The target is endodeoxyribonuclease RusA from Cellulosilyticum: MAIRFTVPGEPKGKARPRVFNQGGKSHAMTPQDTLSYESLVKWVFTNTMEARKLQGEIEAKIVAMYPIPKAMTKKNRQLIDEGKLHPTKKPDLDNVAKIILDSLNKVAFDDDSQVTRLIVEKHFSDNPRVEVTLIERFEKK

The starting antibody Fv, numbered sequentially along each chain, is: VH: EVQLQESGAELMKPGASVKISCKATGYDDDDQFIEWIKQRPGHSLEWIGEIILDNGYTYYNEKVKGKVTFTADASSNTAYMQLSSLTSEDSAVYYCARREFSVLYWGQGTTLTVSS VL: DIELTQSPATLSVTPGDSVSLSCRASQSVFSTLHWYQQKSHESPRLLIKYANELASGIPSRFSGSGSGTDFTLSINSVETEDFGVYFCQQSFSRQLTFGGGTKLDIK

Folding the sequences together gives this model.
Amino acid sequence: MAIRFTVPGEPKGKARPRVFNQGGKSHAMTPQDTLSYESLVKWVFTNTMEARKLQGEIEAKIVAMYPIPKAMTKKNRQLIDEGKLHPTKKPDLDNVAKIILDSLNKVAFDDDSQVTRLIVEKHFSDNPRVEVTLIERFEKK
Amino acid sequence: EVQLQESGAELMKPGASVKISCKATGYDDDDQFIEWIKQRPGHSLEWIGEIILDNGYTYYNEKVKGKVTFTADASSNTAYMQLSSLTSEDSAVYYCARREFSVLYWGQGTTLTVSS
Amino acid sequence: DIELTQSPATLSVTPGDSVSLSCRASQSVFSTLHWYQQKSHESPRLLIKYANELASGIPSRFSGSGSGTDFTLSINSVETEDFGVYFCQQSFSRQLTFGGGTKLDIK
């Protein structure tokens, strides 16, 4: 049984959290304008139709979509389109995984120790985002 | 790549019930998220709800509460939508669509005609 | 529910013209907005996902832009096979919603 959601915006790592604007007016604020990346992840998860707190063993798949540089050559763009060229720039995948999983603690699961399989990938995209799949796995006993 | 095949067109009388099927074939993911959408001539597309094929969990648009029932047969990768107490307002094309995160991939549609 | 308002309702053009179709959301959907093409007697076909990402197999004359509440689908040099209805769709919220559509007609 899977939960799938998309966190919009460029992938972030734990080293670059967004901080709430202390002086902003709450009735004029939107999630994109005011939330830290961690708050955005939690908000998107809780607004996912199938979202619930998972109790069992979890497989997590995190696909980070990085922006394509403006100066990218036609050759390299074709390699991206063929799935042959991947981002090698920051944030590093371990930091992306950490901020996503930390954001979901106490919301999607009690503790990220429930994650028994973790798959993390980098890809280029015209629309930067992070796609997250959580699968609750049940052992036969 | 998953393909969706819906059941054929239906001609029904008011007050009857109908069951429309949506069979998923092709490459298998762990779960198939099947959306149902109503298209009436001259009206906006209307989301009816979702069924997850693997576990049969359902989510309905509040507007169709009591009208629609979703079921699934995981062994055949088939979702079903049952419409009850048919009226002329139920005449429409009904699509099933596979949801990949937030994006939809549509079946061919089933035309339902309820004669007055 | 997040309402999607498309404009214009109908757009009449000659093949070779370039056009832009608008979709406006009642509240921010970030970039989580998708565009579909529906030709007469056919099911919708995905054109653009996530505001600006061209779907597989879609000609490069199609492009999308926008974020937040204002989105645009552009067709550079319309071809005869492009006539039909274009819908925007969001599933950022729990209730999936669609725009009313823009009909692209031959002049």
């Amino acid at each position: 049984m899977a939960i799938r959601f998309t966190v919009p915006g460029e992938p972030k790592g734990k080293a670059r959290p967004r901080v709430f604007n202390q002086g902003g007016k709450s009735h004029a604020m939107t999630p994109q304008d005011t939330l830290s990346y961690e708050s955005l992840v939690k908000w998107v998860f809780t607004n996912t139709m199938e979202a619930r707190k998972l109790q069992g063993e979890i497989e997590a798949k995190i696909v980070a979509m990085y922006p394509i540089p403006k100066a990218m050559t036609k050759k390299n763009r074709q390699l991206i389109d063929e799935g042959k060229l991947h981002p090698t720039k920051k944030p590093d995948l371990d930091n992306v995984a950490k901020i996503i999983l930390d954001s979901l603690n106490k919301v999607a699961f009690d503790d990220d120790s429930q994650v028994t399989r973790l798959i993390v990938e980098k890809h280029f995209s015209d629309n930067p985002r992070v796609e997250v799949t959580l699968i609750e796995r049940f052992e036969k006993k | 790549e998953v393909q969706l095949q819906e059941s054929g067109a239906e001609l029904m009388k008011p007050g009857a019930s109908v069951k429309i099927s949506c069979k998923a074939t092709g490459y298998d993911d762990d779960d198939q998220f099947i959306e149902w959408i109503k298209q009436r001539p001259g009206h906006s597309l209307e989301w009816i709800g979702e069924i997850i094929l693997d576990n049969g969990y359902t989510y309905y648009n509040e507007k169709v509460k009591g009208k629609v029932t979703f079921t699934a047969d995981a062994s055949s990768n088939t979702a079903y939508m049952q419409l009850s107490s048919l009226t002329s307002e139920d005449s429409a094309v009904y699509y099933c669509a596979r949801r990949e995160f937030s994006v939809l991939y549509w079946g061919q549609g089933t035309t339902l005609t309820v004669s007055s | 529910d997040i309402e999607l308002t498309q404009s214009p309702a109908t757009l009449s053009v000659t093949p070779g013209d370039s056009v832009s179709l608008s979709c406006r959301a009642s509240q921010s959907v970030f970039s989580t907005l998708h565009w579909y093409q529906q030709k007469s007697h056919e099911s919708p076909r995905l054109l653009i996902k996530y505001a600006n990402e061209l779907a597989s197999g879609i000609p490069s004359r199609f492009s999308g832009s926008g974020s937040g509440t204002d989105f645009t689908l552009s067709i550079n040099s319309v071809e005869t096979e492009d006539f039909g209805v274009y819908f925007c769709q969001q599933s950022f919220s729990r209730q999936l919603t669609f725009g009313g559509g823009t009909k692209l007609d031959i002049k």

All structures and binding outcomes here are computed predictions, not laboratory measurements.

The first design swaps F to R at position 92 of VL, in CDR-L3, where the phenylalanine rests against target W43. The predicted interaction loses much of its strength against the parent, here the starting Fv. No reliable pose emerges, but a flexible, charged side chain is probably a poor substitute for a ring beside tryptophan.

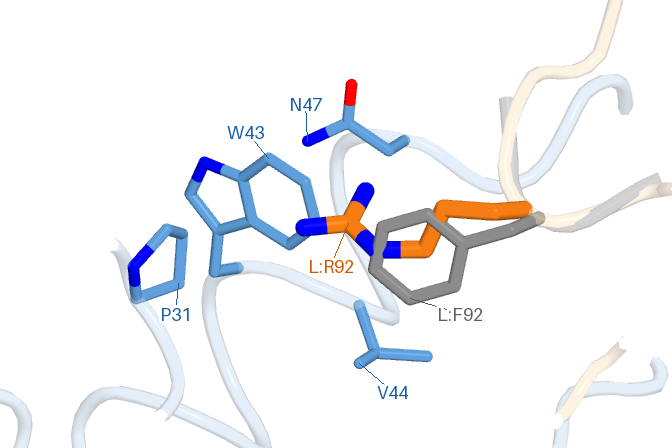
F (gray) to R (orange) at VL position 92, with target W43, V44 and N47 in blue. Dashes in these pictures mark polar contacts in a single prediction; the discussion ignores those that don't recur across predictions.

The next design pairs F to R at position 92 of VL with F to L at position 30 of VL, whose CDR-L1 ring touches target P8 and L40. Modelled binding is far worse than the parent's. The complex is uncertain, and since the arginine alone does similar harm, the leucine cannot be judged.

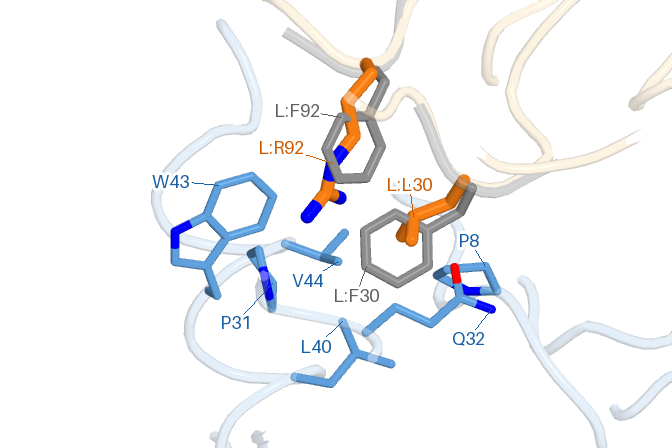
The swaps at VL positions 30 and 92, with target P8, L40 and W43.

Y to E at position 50 of VL replaces a CDR-L2 tyrosine that hydrogen-bonds to target T6 and N127 and lies against R129. The swap seems to diminish predicted affinity sharply. The Fv finds no convincing placement, plausibly because glutamate cannot cover the surface the ring does, even with an arginine nearby.

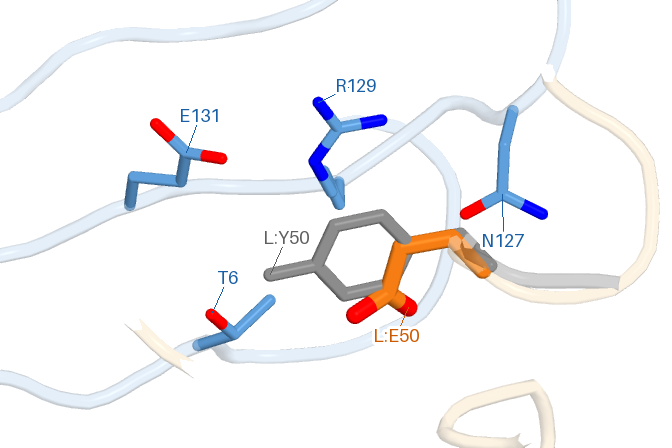
Y to E at VL position 50, with target T6, N127, R129 and E131.

F to E at position 101 of VH alters CDR-H3 where it meets target R4, F5 and E131. The computed interaction is much weaker than the parent's. There is no dependable pose, though losing the ring and putting an acid near target E131 are likely costs.

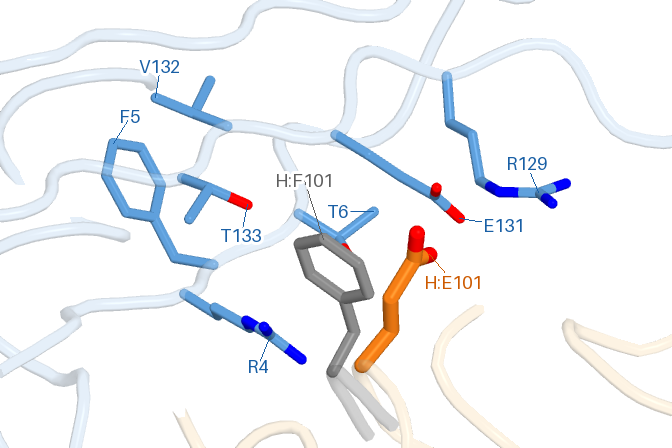
F to E at VH position 101, with target R4, F5 and E131.

Two VL swaps come together: S to A at position 31 and E to Q at position 53. The serine hydrogen-bonds to target N127, while the glutamate bonds to target S125 and forms a salt bridge with R129. Predicted binding falls far below the parent's. No pose is trustworthy; the missing hydroxyl, the missing charge or both may be responsible.

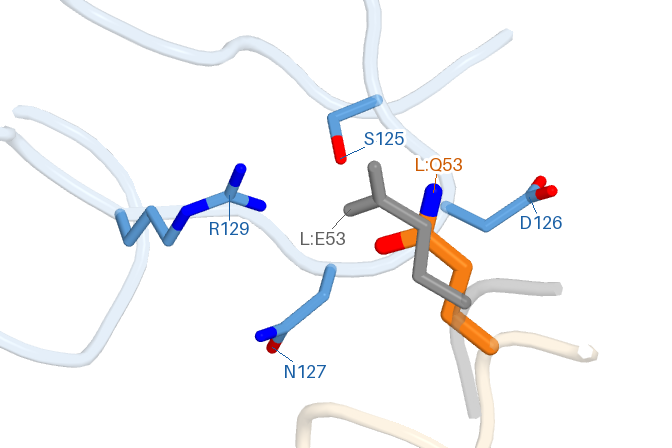
E to Q at VL position 53, with target S125 and R129.

D to H at position 31 of VH accompanies S to K at position 93 of VL. The CDR-H1 aspartate touches target M1 and bonds to the A2 backbone; the serine grazes target N47. The pair seems to enhance predicted affinity greatly, and this design becomes the parent. The Fv shifts: VH H31 hydrogen-bonds to target E59 and rests on I135, while VH Y59 and R99 gain bonds to target A2 and R4, respectively. VL K93 only brushes target N47. Histidine plausibly suits an acidic neighbour better than aspartate would, but neither swap is tested alone.

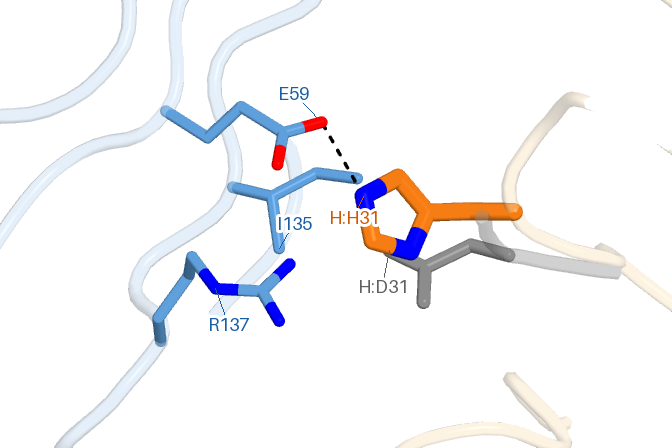
D to H at VH position 31, with target E59, I135 and R137.

F to K at position 101 of VH replaces a ring that now leans on target E131. The modelled interaction loses considerable strength against the parent. No clear pose results. With both charges faring poorly here, shape may matter more than charge pairing.

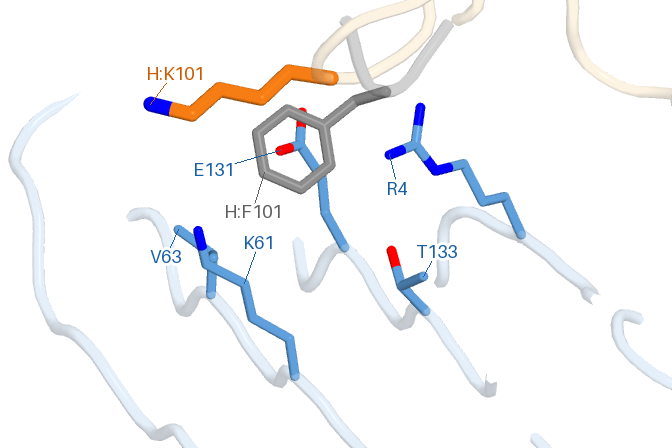
F to K at VH position 101, with target R4, K61 and E131.

In VL, F to R at position 92 joins R to K at position 94. The phenylalanine contacts target W43 and N47; the original arginine bonds to the target A2 backbone and touches target E50. Computed binding is far worse than the parent's. In a shifted pose, VL R92 still meets target W43 and VL K94 lies along target N47, T48 and M49, but VH H31, Y59 and R99 lose their recently gained hydrogen bonds. Changes in CDR-L3 apparently can unsettle VH too.

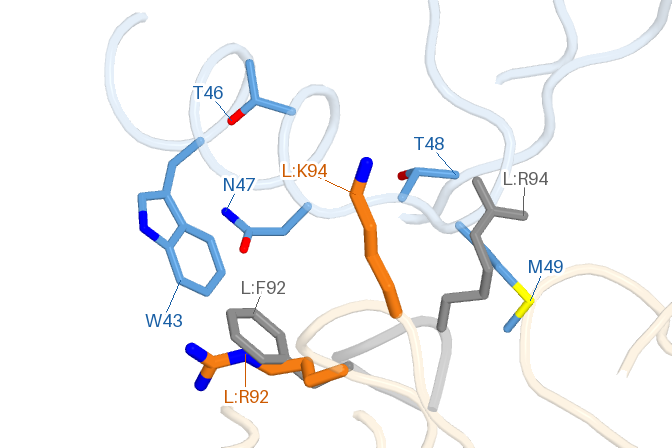
The swaps at VL positions 92 and 94, with target W43, N47, T48 and M49.

In VH, D to E at position 30 comes with H to N at position 31. The aspartate pairs with target K61, and the histidine engages target E59 and I135. These swaps seem to cut predicted affinity steeply. VH E30 forms a salt bridge with target R117 instead, and VH N31 bonds to target E59 and R137 while still touching I135. These reasonable-looking contacts do not explain the drop.

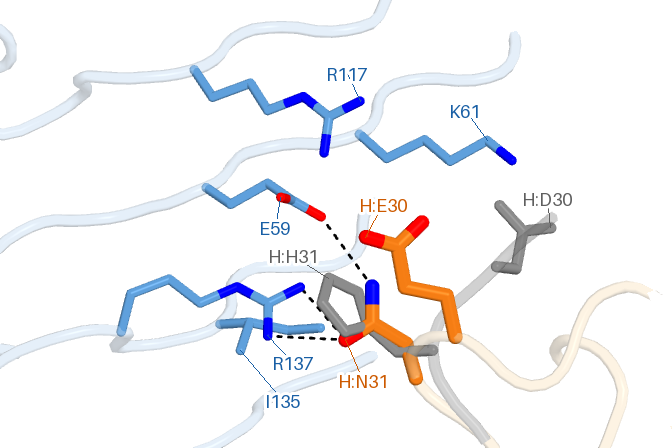
The swaps at VH positions 30 and 31, with target E59, K61, R117 and R137.

F to H at position 101 of VH changes the ring beside target E131. The predicted interaction gains strength over the parent, and the swap is carried forward. VH H101 fits against target R4, F5 and E131 and hydrogen-bonds to the backbone of F5 and V132. VH E50 also gains a salt bridge with target R4, and VL Y50 a bond to target T6. Histidine probably works by keeping a flat ring while adding nitrogens that can pair with exposed strand backbone.

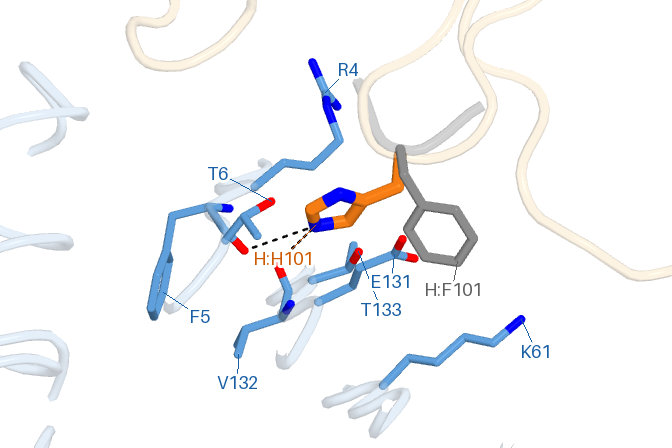
F to H at VH position 101, with target R4, F5, E131 and V132.

Next come H to V at position 31 and H to Q at position 101, both in VH. The first histidine contacts target E59 and I135, the second target R4, F5, E131 and V132. Modelled binding is much poorer than the parent's. VH V31 keeps only target I135. VH Q101 touches target E131 and bonds to R4 through its own backbone, but the bonds to target F5 and V132 vanish. Lost hydrogen bonding at either site could account for the decline.

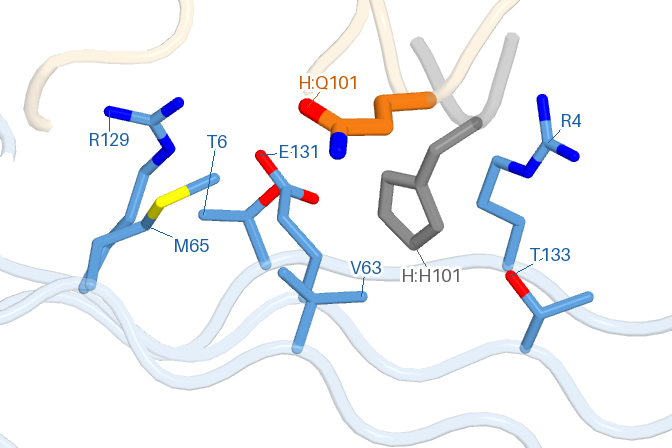
H to Q at VH position 101, with target R4, T6 and E131.

H to Q at position 101 of VH is then combined with N to E at position 55 of VH, a CDR-H2 site with no stable target contact. The computed interaction weakens greatly against the parent. VH E55 reaches target I135 and forms a salt bridge with R137, yet VH Q101 again lacks the bonds to target F5 and V132. As the shared swap, glutamine is the likely cause, though it is never isolated.

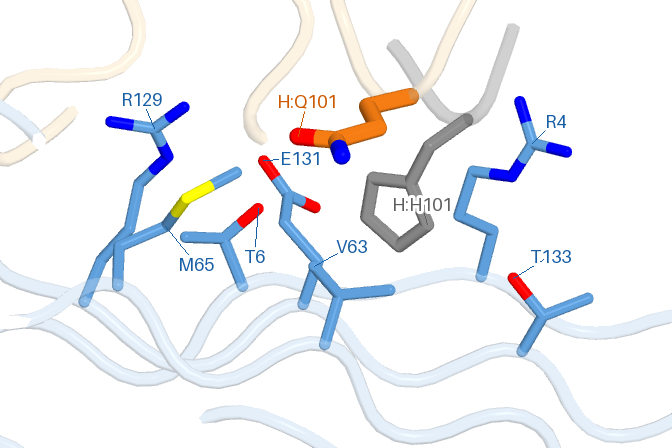
H to Q at VH position 101, with target R4, E131 and T133.

Another VH design combines D to E at position 30, where aspartate now only skims target K61, with N to L at position 55, which has no lasting partner. Predicted binding is better than the parent's, and both swaps are kept. VH E30 forms a salt bridge with target R117 despite lying near the like-charged E59, and VH L55 lightly touches target I135. Glutamate's longer reach may help, but the credit cannot be divided. In hindsight, the earlier loss with VH E30 points toward the accompanying N31.

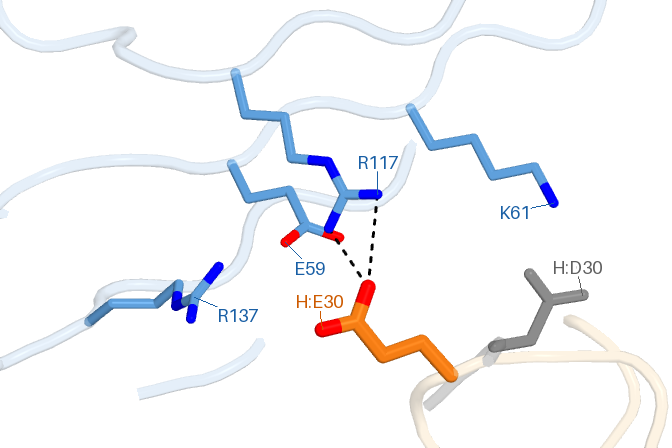
D to E at VH position 30, with target E59, K61 and R117.

F to L at position 30 of VL, now alone, replaces a ring lying against target P8 and W43. It seems to leave predicted affinity intact, and the parent stays. Leucine keeps both contacts, so hydrophobic bulk appears sufficient, even though VL S31 and N52 lose bonds to target N127 and D126.

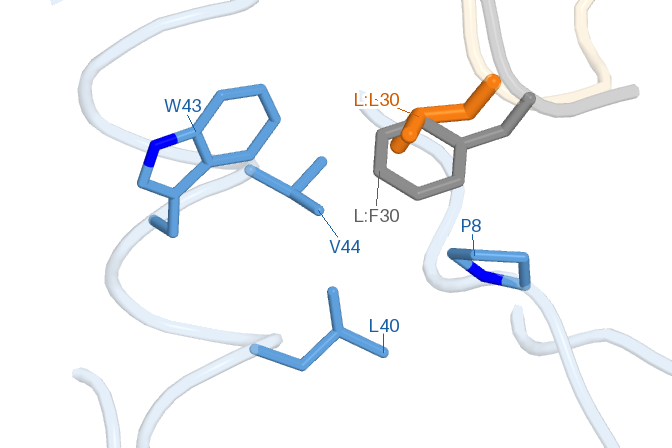
F to L at VL position 30, with target P8, L40 and W43.

In VL, S to T at position 31 is paired with A to V at position 51. The serine bonds to target N127; the alanine has no consistent contact. The modelled interaction keeps about the strength of the parent, which is retained. Both new residues graze target N127, and the threonine also P8, suggesting that the serine's bond is dispensable.

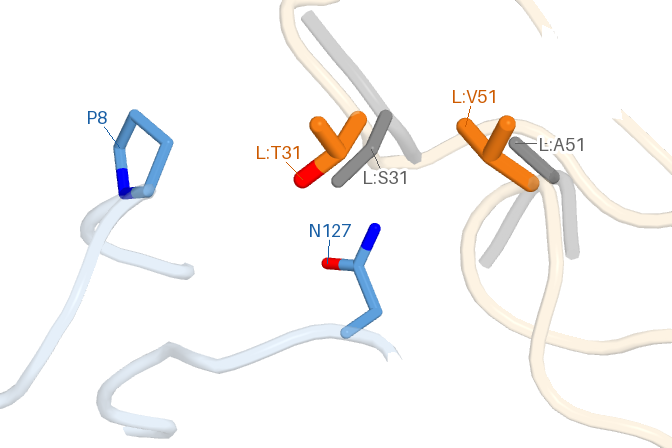
The swaps at VL positions 31 and 51, with target P8 and N127.

S to N at position 31 of VL changes that same partner of target N127. Computed binding is on par with the parent's, and the swap is not adopted. The asparagine bonds to and rests against target N127, perhaps offsetting hydrogen bonds lost elsewhere to target R4, T6 and D126.

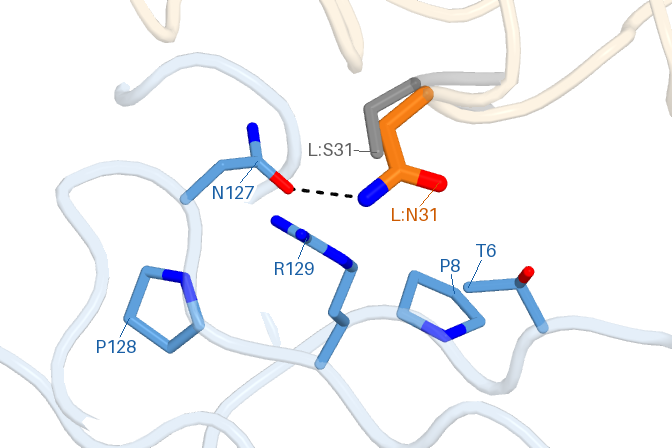
S to N at VL position 31, with target T6, P8 and N127.

Y to S at position 57 of VH comes with F to R at position 92 of VL. The tyrosine covers target M1 and E136 and bonds to the latter's backbone; the phenylalanine contacts target W43, N47 and T48. The swaps seem to diminish predicted affinity. VH S57 makes only glancing contact with target M1, as VL R92 does with the target helix, so reduced aromatic packing at either site is a likely reason.

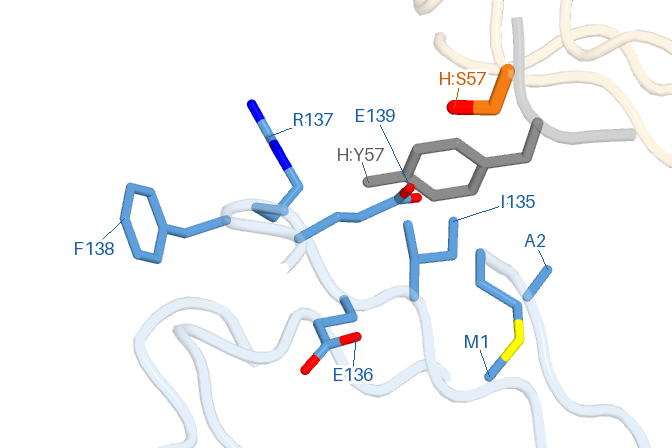
Y to S at VH position 57, with target M1, I135 and E136.

The best design carries D to E at position 30, D to H at position 31, N to L at position 55 and F to H at position 101 in VH, plus S to K at position 93 in VL. It has a confidently modelled interface and is predicted to bind far better than the start: VH: EVQLQESGAELMKPGASVKISCKATGYDDEHQFIEWIKQRPGHSLEWIGEIILDLGYTYYNEKVKGKVTFTADASSNTAYMQLSSLTSEDSAVYYCARREHSVLYWGQGTTLTVSS VL: DIELTQSPATLSVTPGDSVSLSCRASQSVFSTLHWYQQKSHESPRLLIKYANELASGIPSRFSGSGSGTDFTLSINSVETEDFGVYFCQQSFKRQLTFGGGTKLDIK

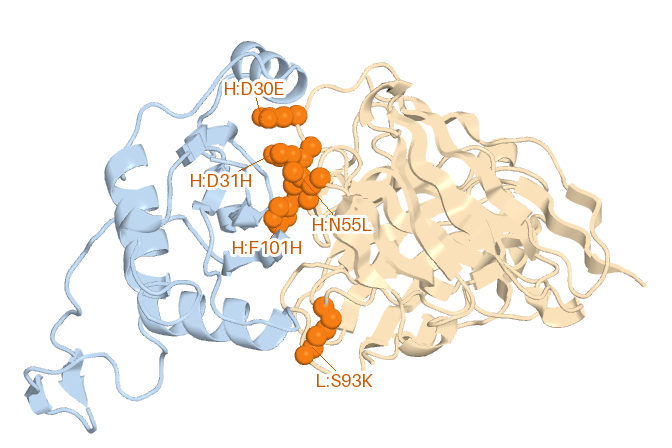
The final complex, with the target pale blue, the binder pale orange and side chains that differ from the start as orange spheres.

Against this target, the predictions favor rings that combine packing with hydrogen bonding along its strands. The clearest cases are histidine at VH 101, bonding to the backbone of target F5 and V132, and tyrosine at VL 50, over target T6, N127 and R129. They also favor phenylalanine at VL 92, against the helix bearing target W43. Paired swaps give less direct support to histidine at VH 31 by target E59, tyrosine at VH 57 by target M1 and E136, and glutamates at VH 30 and VL 53 facing target R117 and R129, respectively.

There is latitude at VL 30, which accepts phenylalanine or leucine, and at VL 31, which accepts small polar residues. The predictions argue against glutamate, lysine and probably glutamine at VH 101, glutamate at VL 50 and arginine at VL 92. Trading an interface ring for a charge is disfavored at each site tried, even where the target offers an opposite charge nearby.